Student: The target is a bacterial methylated-DNA--[protein]-cysteine S-methyltransferase, with this sequence: MKQHTWSHTSFDDTFAYEVLSVVEEIPEGKVATYGQIARLIGKEKNSRLVARALSHAEQFGEFPCHRVVNHAGRLAPGWVEQGFLLMQEGVELKDRNHVDLKKYQWDC

The starting design is an 89-residue minibinder: SEEELEEIVDKIIEAIAEKIAEMSSDEIVEFFEEIKKKLKMSEEDREELERYIEFFRRVAEKNPGSRLYGYALMYMLEIVKDVLKEDLQ

Structure prediction before any mutation:
């Protein structure tokens, strides 16, 4: 049983699980946006909460977080390996920092 | 219109993200400290941004280049996005 260690901040484990459950369903070779995930869990106007959940994802296990990008297809700034992980799945980058959402956004 | 507001805010956030991509972690911290001072926002959002600047500083120290680094930044950018939408309404 894993012990929770973020006693100085509170975080809704149920919400994080909802977000990460959707992230787990993103197909290999596809990406989803924060807004798309927020819509899928019924929190359409709270896309910031998706990004918050992703910043804590390690506490809940291993998830394909590299498949999540912003509304423009931008990769998480400063996450060095994200682009490489996506390219291993056959996702071509439009430029150094962006995925082409027209080609690769998860159709759900 | 709401669509025009969304487009303007999206463009601003993209410009900020491009700028951040060329910054050191110390410069990023300073940048968000200035945003916290300059933009009008609720006390709740100001405190949340302050908490995440502090969190980001620790992550940048312990886990540079990591997923955690990237998504901490993305969360702060999403806060700024929401603040800009409210300010420009």
């Amino acid at each position: 049983m894993k012990q929770h260690t973020w006693s100085h901040t509170s975080f809704d484990d149920t919400f994080a699980y909802e977000v990460l459950s959707v992230v787990e369903e993103i197909p290999e070779g596809k990406v989803a946006t924060y807004g798309q995930i927020a819509r899928l869990i019924g929190k359409e106007k709270n896309s910031r909460l998706v990004a918050r959940a992703l910043s804590h994802a390690e506490q809940f296990g291993e998830f394909p977080c590299h498949r999540v990008v912003n509304h423009a297809g931008r990769l998480a700034p400063g996450w060095v390996e994200q682009g490489f992980l996506l390219m291993q799945e056959g996702v071509e980058l439009k430029d150094r920092n962006h995925v082409d959402l027209k080609k690769y956004q998860w159709d759900c | 219109s709401e669509e025009e507001l969304e487009e303007i805010v999206d463009k601003i956030i993209e410009a900020i993200a491009e700028k951040i991509a060329e910054m050191s972690s110390d410069e990023i911290v300073e940048f968000f400290e200035e945003i916290k001072k300059k933009l009008k926002m609720s006390e709740e959002d100001r405190e949340e941004l302050e908490r995440y600047i502090e969190f980001f500083r620790r992550v940048a120290e312990k886990n540079p280049g990591s997923r955690l680094y990237g998504y901490a930044l993305m969360y702060m950018l999403e806060i700024v996005k929401d603040v800009l939408k409210e300010d420009l309404q």

Where do they meet?

Tutor: Binder helix 4 lies against target Tyr34, the target helix around Ser55 and the target loop from Ala76 to Trp79. Helices 1 and 3 flank it, and acidic binder residues pair with target Arg48, Arg52 and Arg74. None of these binders has been made or assayed; structures and outcomes alike are computed.

Student: Do Asp10 to Glu and Arg67 to Glu give the binder better affinity than it starts with?

Tutor: No, predicted affinity is about equal, so the start remains the reference, our best design so far. Position 10, in helix 1, loses target His71. Position 67, in helix 4, trades its contacts, including a salt bridge to target Glu58, for target Phe84. The binder sits differently, so the tie says little about the original contacts.

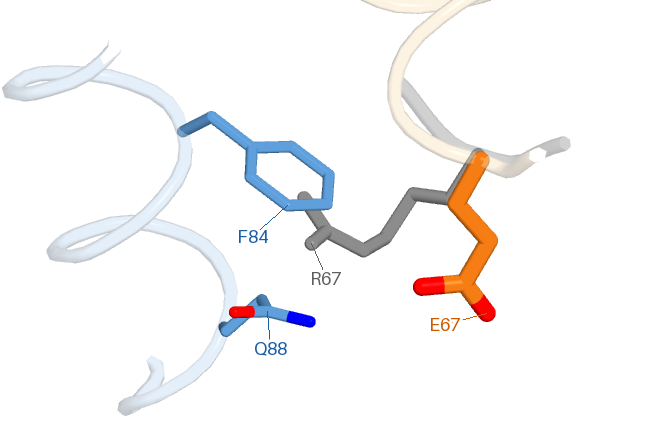
Arg67 to Glu near target Phe84 and Gln88, with the old binder overlaid on the new pose, the old side chain gray, the new orange and target residues blue. Only one of the repeated predictions is pictured each time, with dashes for its possible hydrogen bonds; some don't hold up in repeat predictions, and the text doesn't count them.

Student: What do Asp10 to Gly and Glu48 to Leu do to affinity?

Tutor: They reduce it sharply in the prediction. The variant has no reliable placement on the target. Glycine may loosen helix 1, and leucine in helix 3 cannot keep the salt bridge to target Arg52; either could be responsible.

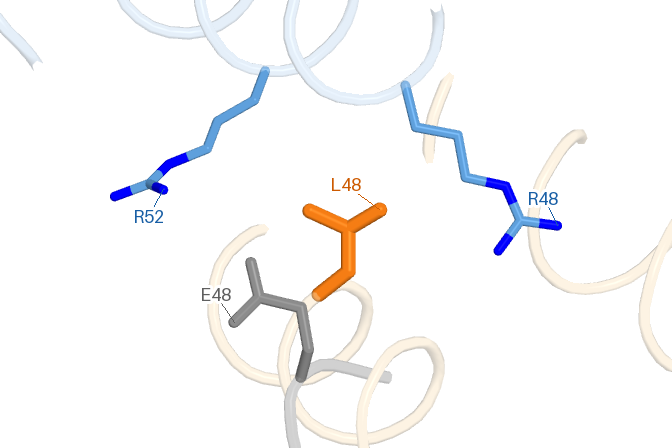
Glu48 to Leu, with target Arg48 and Arg52.

Student: Would a variant with Arg67 to Lys and Met74 to Gln bind less well than the reference?

Tutor: No, it is predicted to bind far better, and becomes the reference. Lys67 keeps target Cys65 and Trp79 but gives up target Glu58 and Leu54. Also in helix 4, Gln74 still touches target Tyr34, exchanges target Ala76 and Pro77 for Ala51, and hydrogen-bonds to target Arg74. An amide may suit that partly polar spot better than methionine, though neither substitution is isolated.

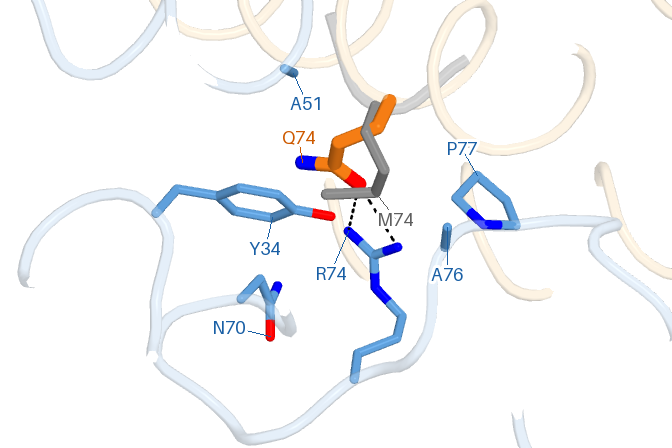
Met74 to Gln, with target Tyr34, Ala51, Arg74 and Pro77.

Student: Gly70 to Trp with Asp82 to Gln: keep or toss?

Tutor: Toss; predicted binding worsens greatly, and no dependable pose emerges. Binder Gly70, in helix 4, just brushes target Ala76, Pro77 and Trp79, so an indole probably lacks room. Gln82 also removes a charge that pairs with target Arg48.

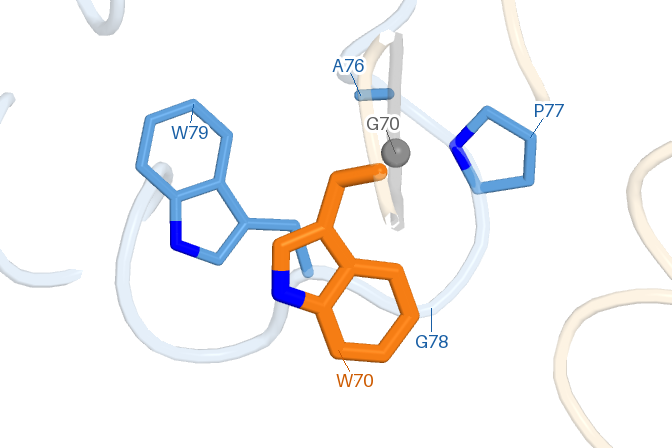
Gly70 to Trp, with target Ala76 through Trp79.

Student: True or false: Lys36 to Val with Leu68 to Ala would cost some binding.

Tutor: False; it gains predicted binding, and both substitutions enter the reference. Position 36, in helix 2, has no lasting target contact either way. In helix 4, Leu68 rests against target Glu58, whereas Ala68 only grazes target Ser55. Removing a greasy group from beside a charge might help, but the contacts do not settle it.

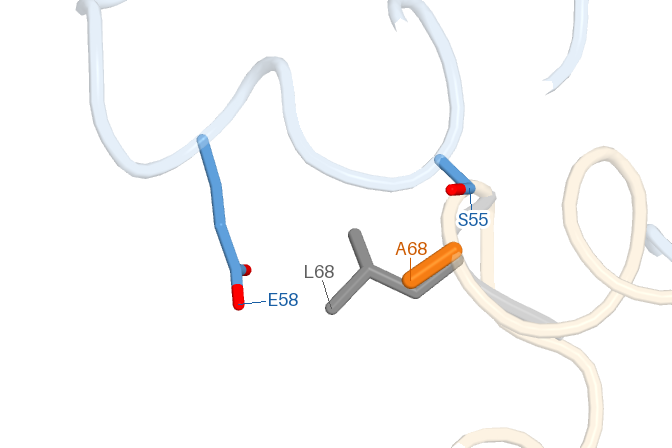
Leu68 to Ala, with target Ser55 and Glu58.

Student: Is it correct that Lys81 to Thr with Asp82 to Asn outperforms the reference?

Tutor: No, computed performance is on par, so the reference stays. These helix 4 substitutions lose a faint contact with target His71 and a salt bridge to target Arg48. That bridge seems dispensable, which makes Trp70 the likelier cause of the earlier large loss.

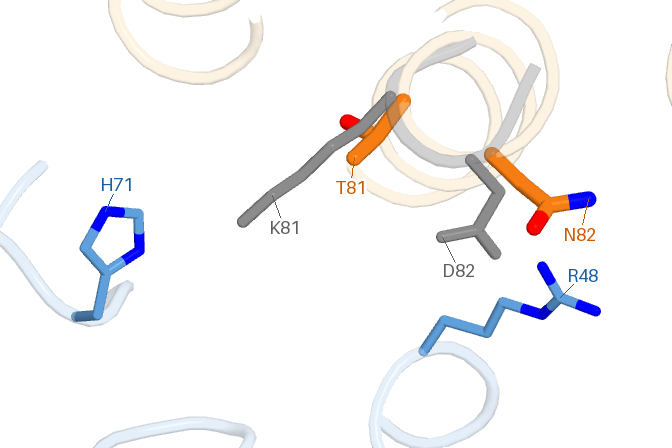
Asp82 to Asn and Lys81 to Thr, with target Arg48 and His71.

Student: Do Glu14 to Pro and Phe55 to Ala give better affinity?

Tutor: No, predicted affinity is far poorer. Position 14 loses its hydrogen bond to target Asn70 and its salt bridge to target Arg74, while position 55, in helix 3, loses target His56. The pose shifts, and binder Asp10 and Gln74 lose hydrogen bonds too. Proline plausibly distorts helix 1, though alanine may contribute.

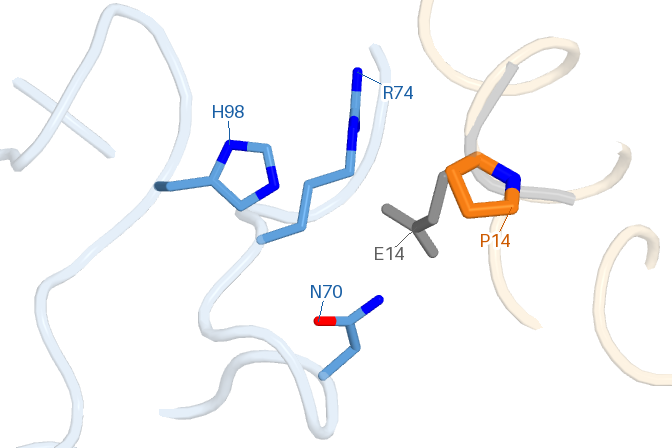
Glu14 to Pro, with target Asn70, Arg74 and His98.

Student: What happens to affinity with Tyr71 to Phe and Tyr75 to Asp?

Tutor: It is predicted to fall. Both sit in helix 4. Phe71 keeps the ring's packing but, lacking the hydroxyl, loses hydrogen bonds to target Gln82 and the backbone of target Cys65 and Val68. Asp75 gains a salt bridge to target Arg52 but no longer reaches target Arg48 and Leu49. The new charge pair apparently cannot cover those losses.

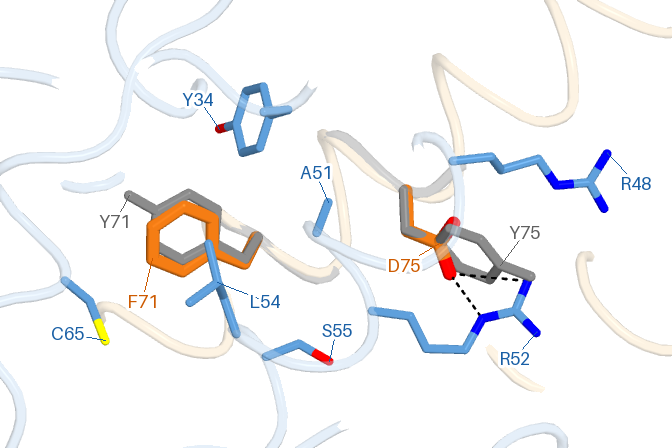
Tyr71 to Phe and Tyr75 to Asp, with target Tyr34, Arg48, Arg52 and Cys65.

Student: Would Glu18 to Arg with Phe55 to Ile bind less well?

Tutor: No, about as well in the model, and neither is carried forward. Position 18, in helix 1, loses its hydrogen bond to target Asn97, and position 55 leaves target His56. Neither contact looks essential, adding to the suspicion against Pro14.

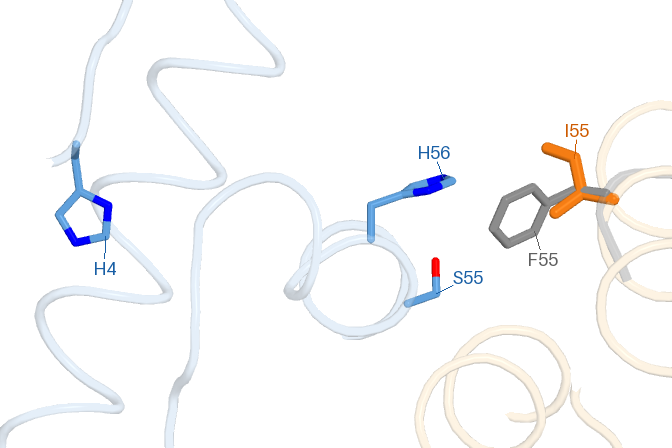
Phe55 to Ile, with target His4, Ser55 and His56.

Student: Glu22 to Gln with Leu73 to Phe: keep or toss?

Tutor: Either; expected binding is unaffected, and the reference stands. Position 22, in helix 1, makes no stable target contact. In helix 4, leucine and phenylalanine both lie against target Pro77, so the larger ring finds no additional partner.

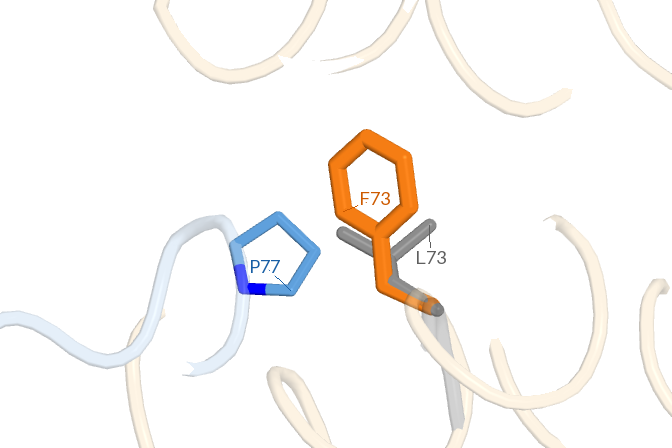
Leu73 to Phe, with target Pro77.

Student: True or false: Glu18 to Ile with Arg58 to Gln would cost binding.

Tutor: False; predicted binding is retained, with no change of reference. Ile18 touches target Asn97 instead of hydrogen-bonding to it, again suggesting that bond is optional. Position 58, in helix 3, holds no target residue before or after.

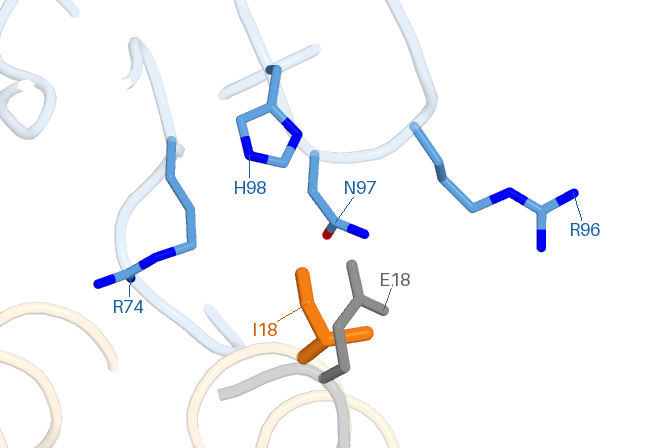
Glu18 to Ile, with target Arg74, Asn97 and His98.

Student: Is it fair to say that Lys67 to Ala with Tyr71 to Asn outperforms the reference?

Tutor: No, it is modelled as on par, and is not adopted. Ala67 keeps target Trp79 but loses target Cys65. Asn71 gives up tyrosine's hydrogen bonds and some packing, yet stays against target Leu54 and Ser55 and hydrogen-bonds to target Tyr34. That bond may compensate, as may new contacts such as binder Ile20 against target Pro77.

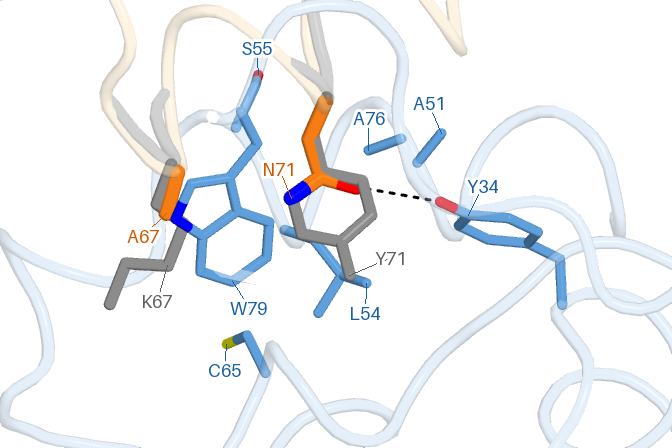
Tyr71 to Asn and Lys67 to Ala, with target Tyr34, Leu54, Ser55 and Trp79.

Student: Do Tyr71 to Phe and Tyr75 to Ile improve affinity?

Tutor: No, predicted affinity is poorer. Phe71 again lacks the hydroxyl's bonds, and Ile75 keeps target Ala51 and Arg52 but misses target Arg48 and Leu49. Aspartate and isoleucine share that shorter reach, suggesting the ring of binder Tyr75 matters. Both trials include Phe71, however, so the blame cannot be divided.

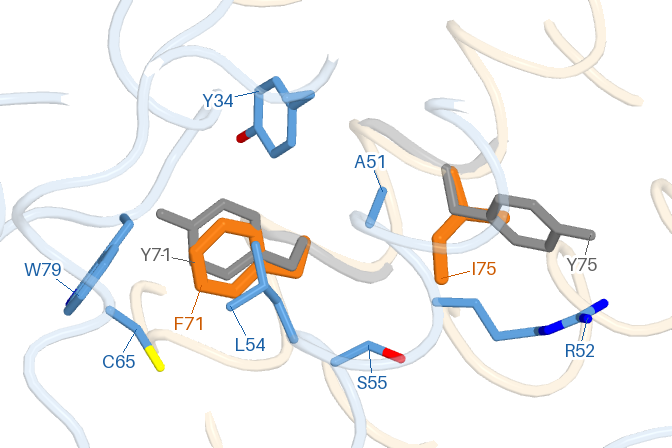
Tyr71 to Phe and Tyr75 to Ile, with target Tyr34, Ala51, Arg52 and Cys65.

Student: What do Glu54 to Asp and Arg58 to Ala do to affinity?

Tutor: They leave predicted affinity alone, and the reference too. Neither helix 3 position engages the target steadily with its old or new side chain, so there is probably little to lose.

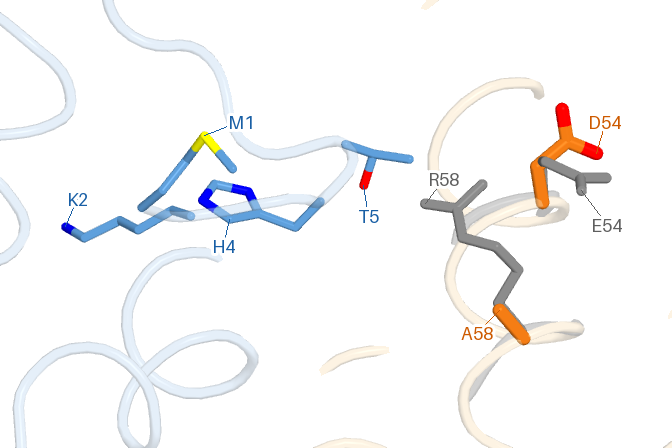
Arg58 to Ala and Glu54 to Asp, with target Met1, Lys2, His4 and Thr5.

Student: Would Glu18 to Arg with Tyr69 to Glu weaken binding?

Tutor: No, it is expected to bind about as well, and the reference holds. Arg18 again loses target Asn97. In helix 4, Tyr69 leans on target Gly78, while Glu69 only skims target Pro77 and Gly78. This ring seems to contribute little.

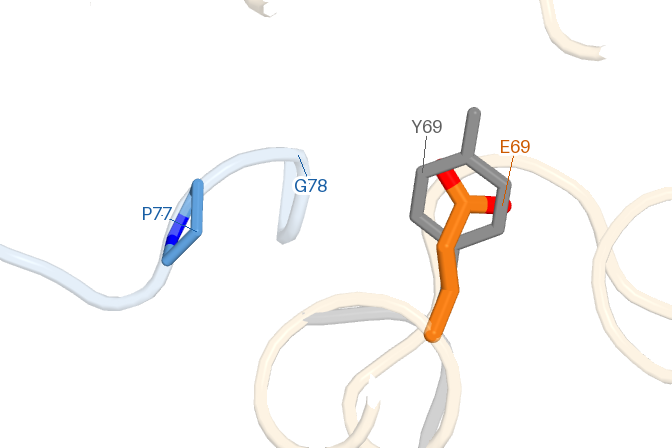
Tyr69 to Glu, with target Pro77 and Gly78.

Student: Phe55 to Thr with Ser66 to Tyr: keep or toss?

Tutor: Toss; computed binding worsens. Thr55 loses target His56, but so does the tolerated isoleucine. In the loop before helix 4, Ser66 grazes target Trp79, and tyrosine adds only a light touch on target Gly78. The contacts leave this loss unexplained.

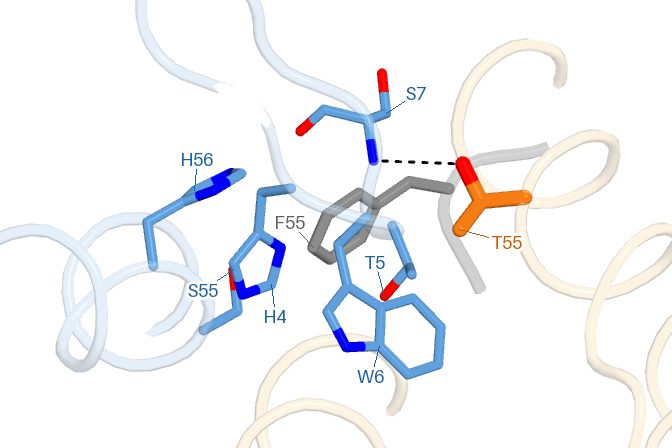
Phe55 to Thr, with target Thr5, Ser55 and His56.

Student: True or false: Phe55 to Tyr with Lys67 to Tyr would sacrifice binding.

Tutor: False; modelled binding is retained, but neither is adopted. Tyr55 adds hydrogen bonds to target His56 and the backbone of target Ser55. Tyr67 keeps target Trp79, leaves target Cys65 and reaches target Ala57 and Glu58, bonding to the latter's backbone. These extra bonds may merely replace bonds to water.

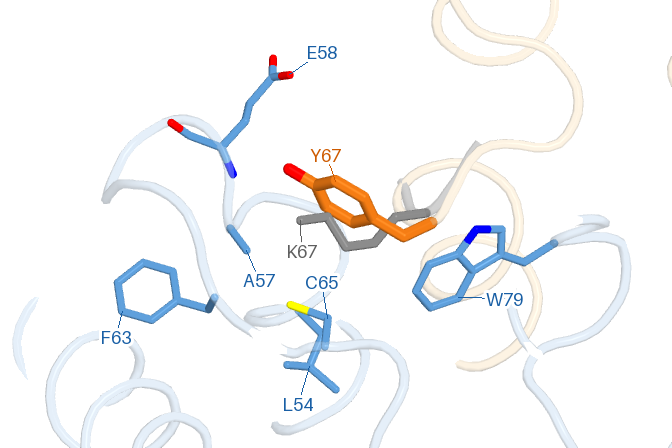
Lys67 to Tyr, with target Ala57, Glu58, Cys65 and Trp79.

Student: Is it correct that Arg58 to Asn with Ala72 to Gln outperforms the reference?

Tutor: No, it is predicted to underperform. Position 58 still has no firm contact, and position 72, in helix 4, only brushes target Ser55 either way, so contacts offer no explanation. Since position 58 tolerates glutamine and alanine, bulk at 72 is a suspect, although asparagine is also less favorable in helices.

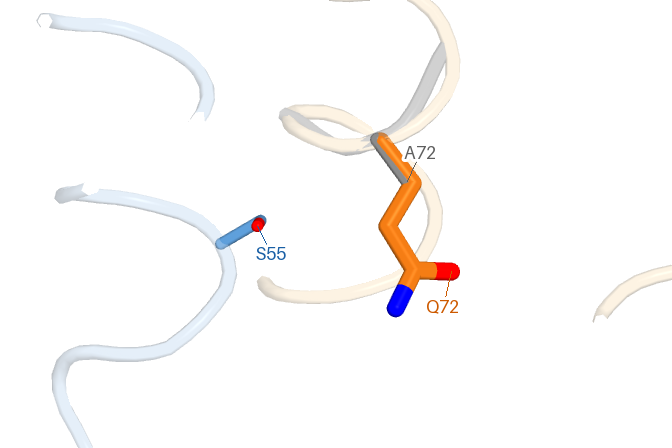
Ala72 to Gln, with target Ser55.

Student: Do Tyr52 to Asp and Lys67 to Tyr give better affinity?

Tutor: No, poorer affinity is predicted. In helix 3, position 52 loses its packing against target Arg52 and its hydrogen bond to target His56. Tyr67 keeps lysine's partners and adds target Ala57 and Glu58, but the backbone bond from binder Gly65 to target Val80 disappears. Because Tyr67 is tolerated alongside Tyr55, losing Tyr52 is the likelier cause.

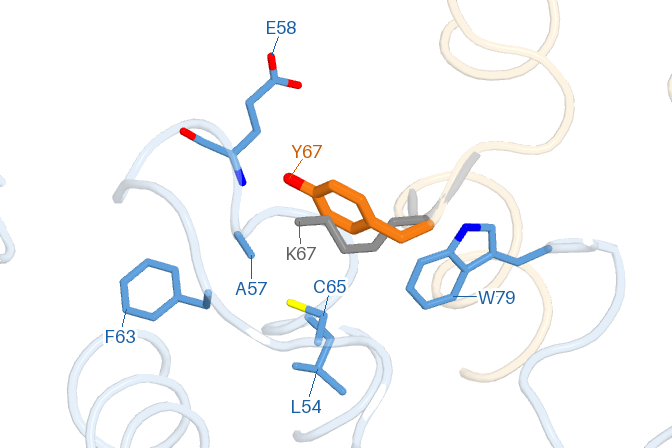
Lys67 to Tyr, with target Leu54, Ala57, Glu58, Cys65 and Trp79.

Student: Which design is best overall?

Tutor: The one carrying Lys36 to Val, Arg67 to Lys, Leu68 to Ala and Met74 to Gln. It has a confidently modelled interface and is predicted to bind far better than the start: SEEELEEIVDKIIEAIAEKIAEMSSDEIVEFFEEIVKKLKMSEEDREELERYIEFFRRVAEKNPGSKAYGYALQYMLEIVKDVLKEDLQ

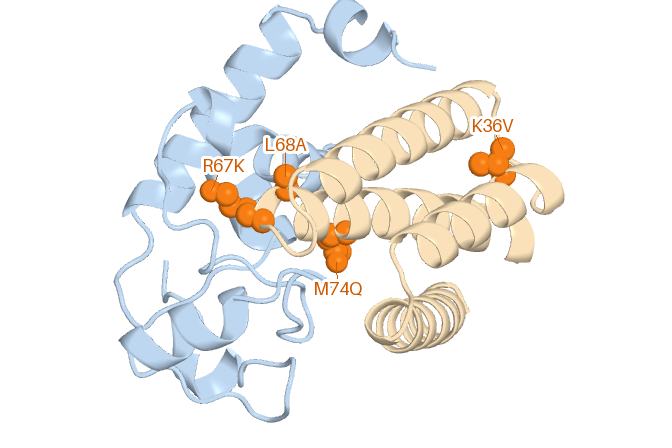
The final complex, with the target pale blue, the binder pale orange and side chains that differ from the start as orange spheres.

Student: What does this target want from a binder?

Tutor: The predictions favor a helix 4 that combines packing with hydrogen bonding: Tyr71 beside target Tyr34, Gln74 reaching target Arg74, and Tyr75 spanning target Arg48 to Arg52. Polar asparagine is tolerated at 71 alongside Ala67. The gains come from Gln74 with Lys67, and small Ala68 with Val36; since substitutions come in pairs, individual roles remain inferences.

On the flanks, they favor aromatic Tyr52 against target Arg52 and His56, and acidic Glu14 and Glu48 facing target Arg74 and Arg52. Binder positions 18, 67, 69, 73 and 82 look more forgiving. They argue against bulk at binder positions 70 and 72, and perhaps 66, against proline or glycine in the contacting stretch of helix 1, and against shorter side chains in place of the tyrosines at 52 and 75.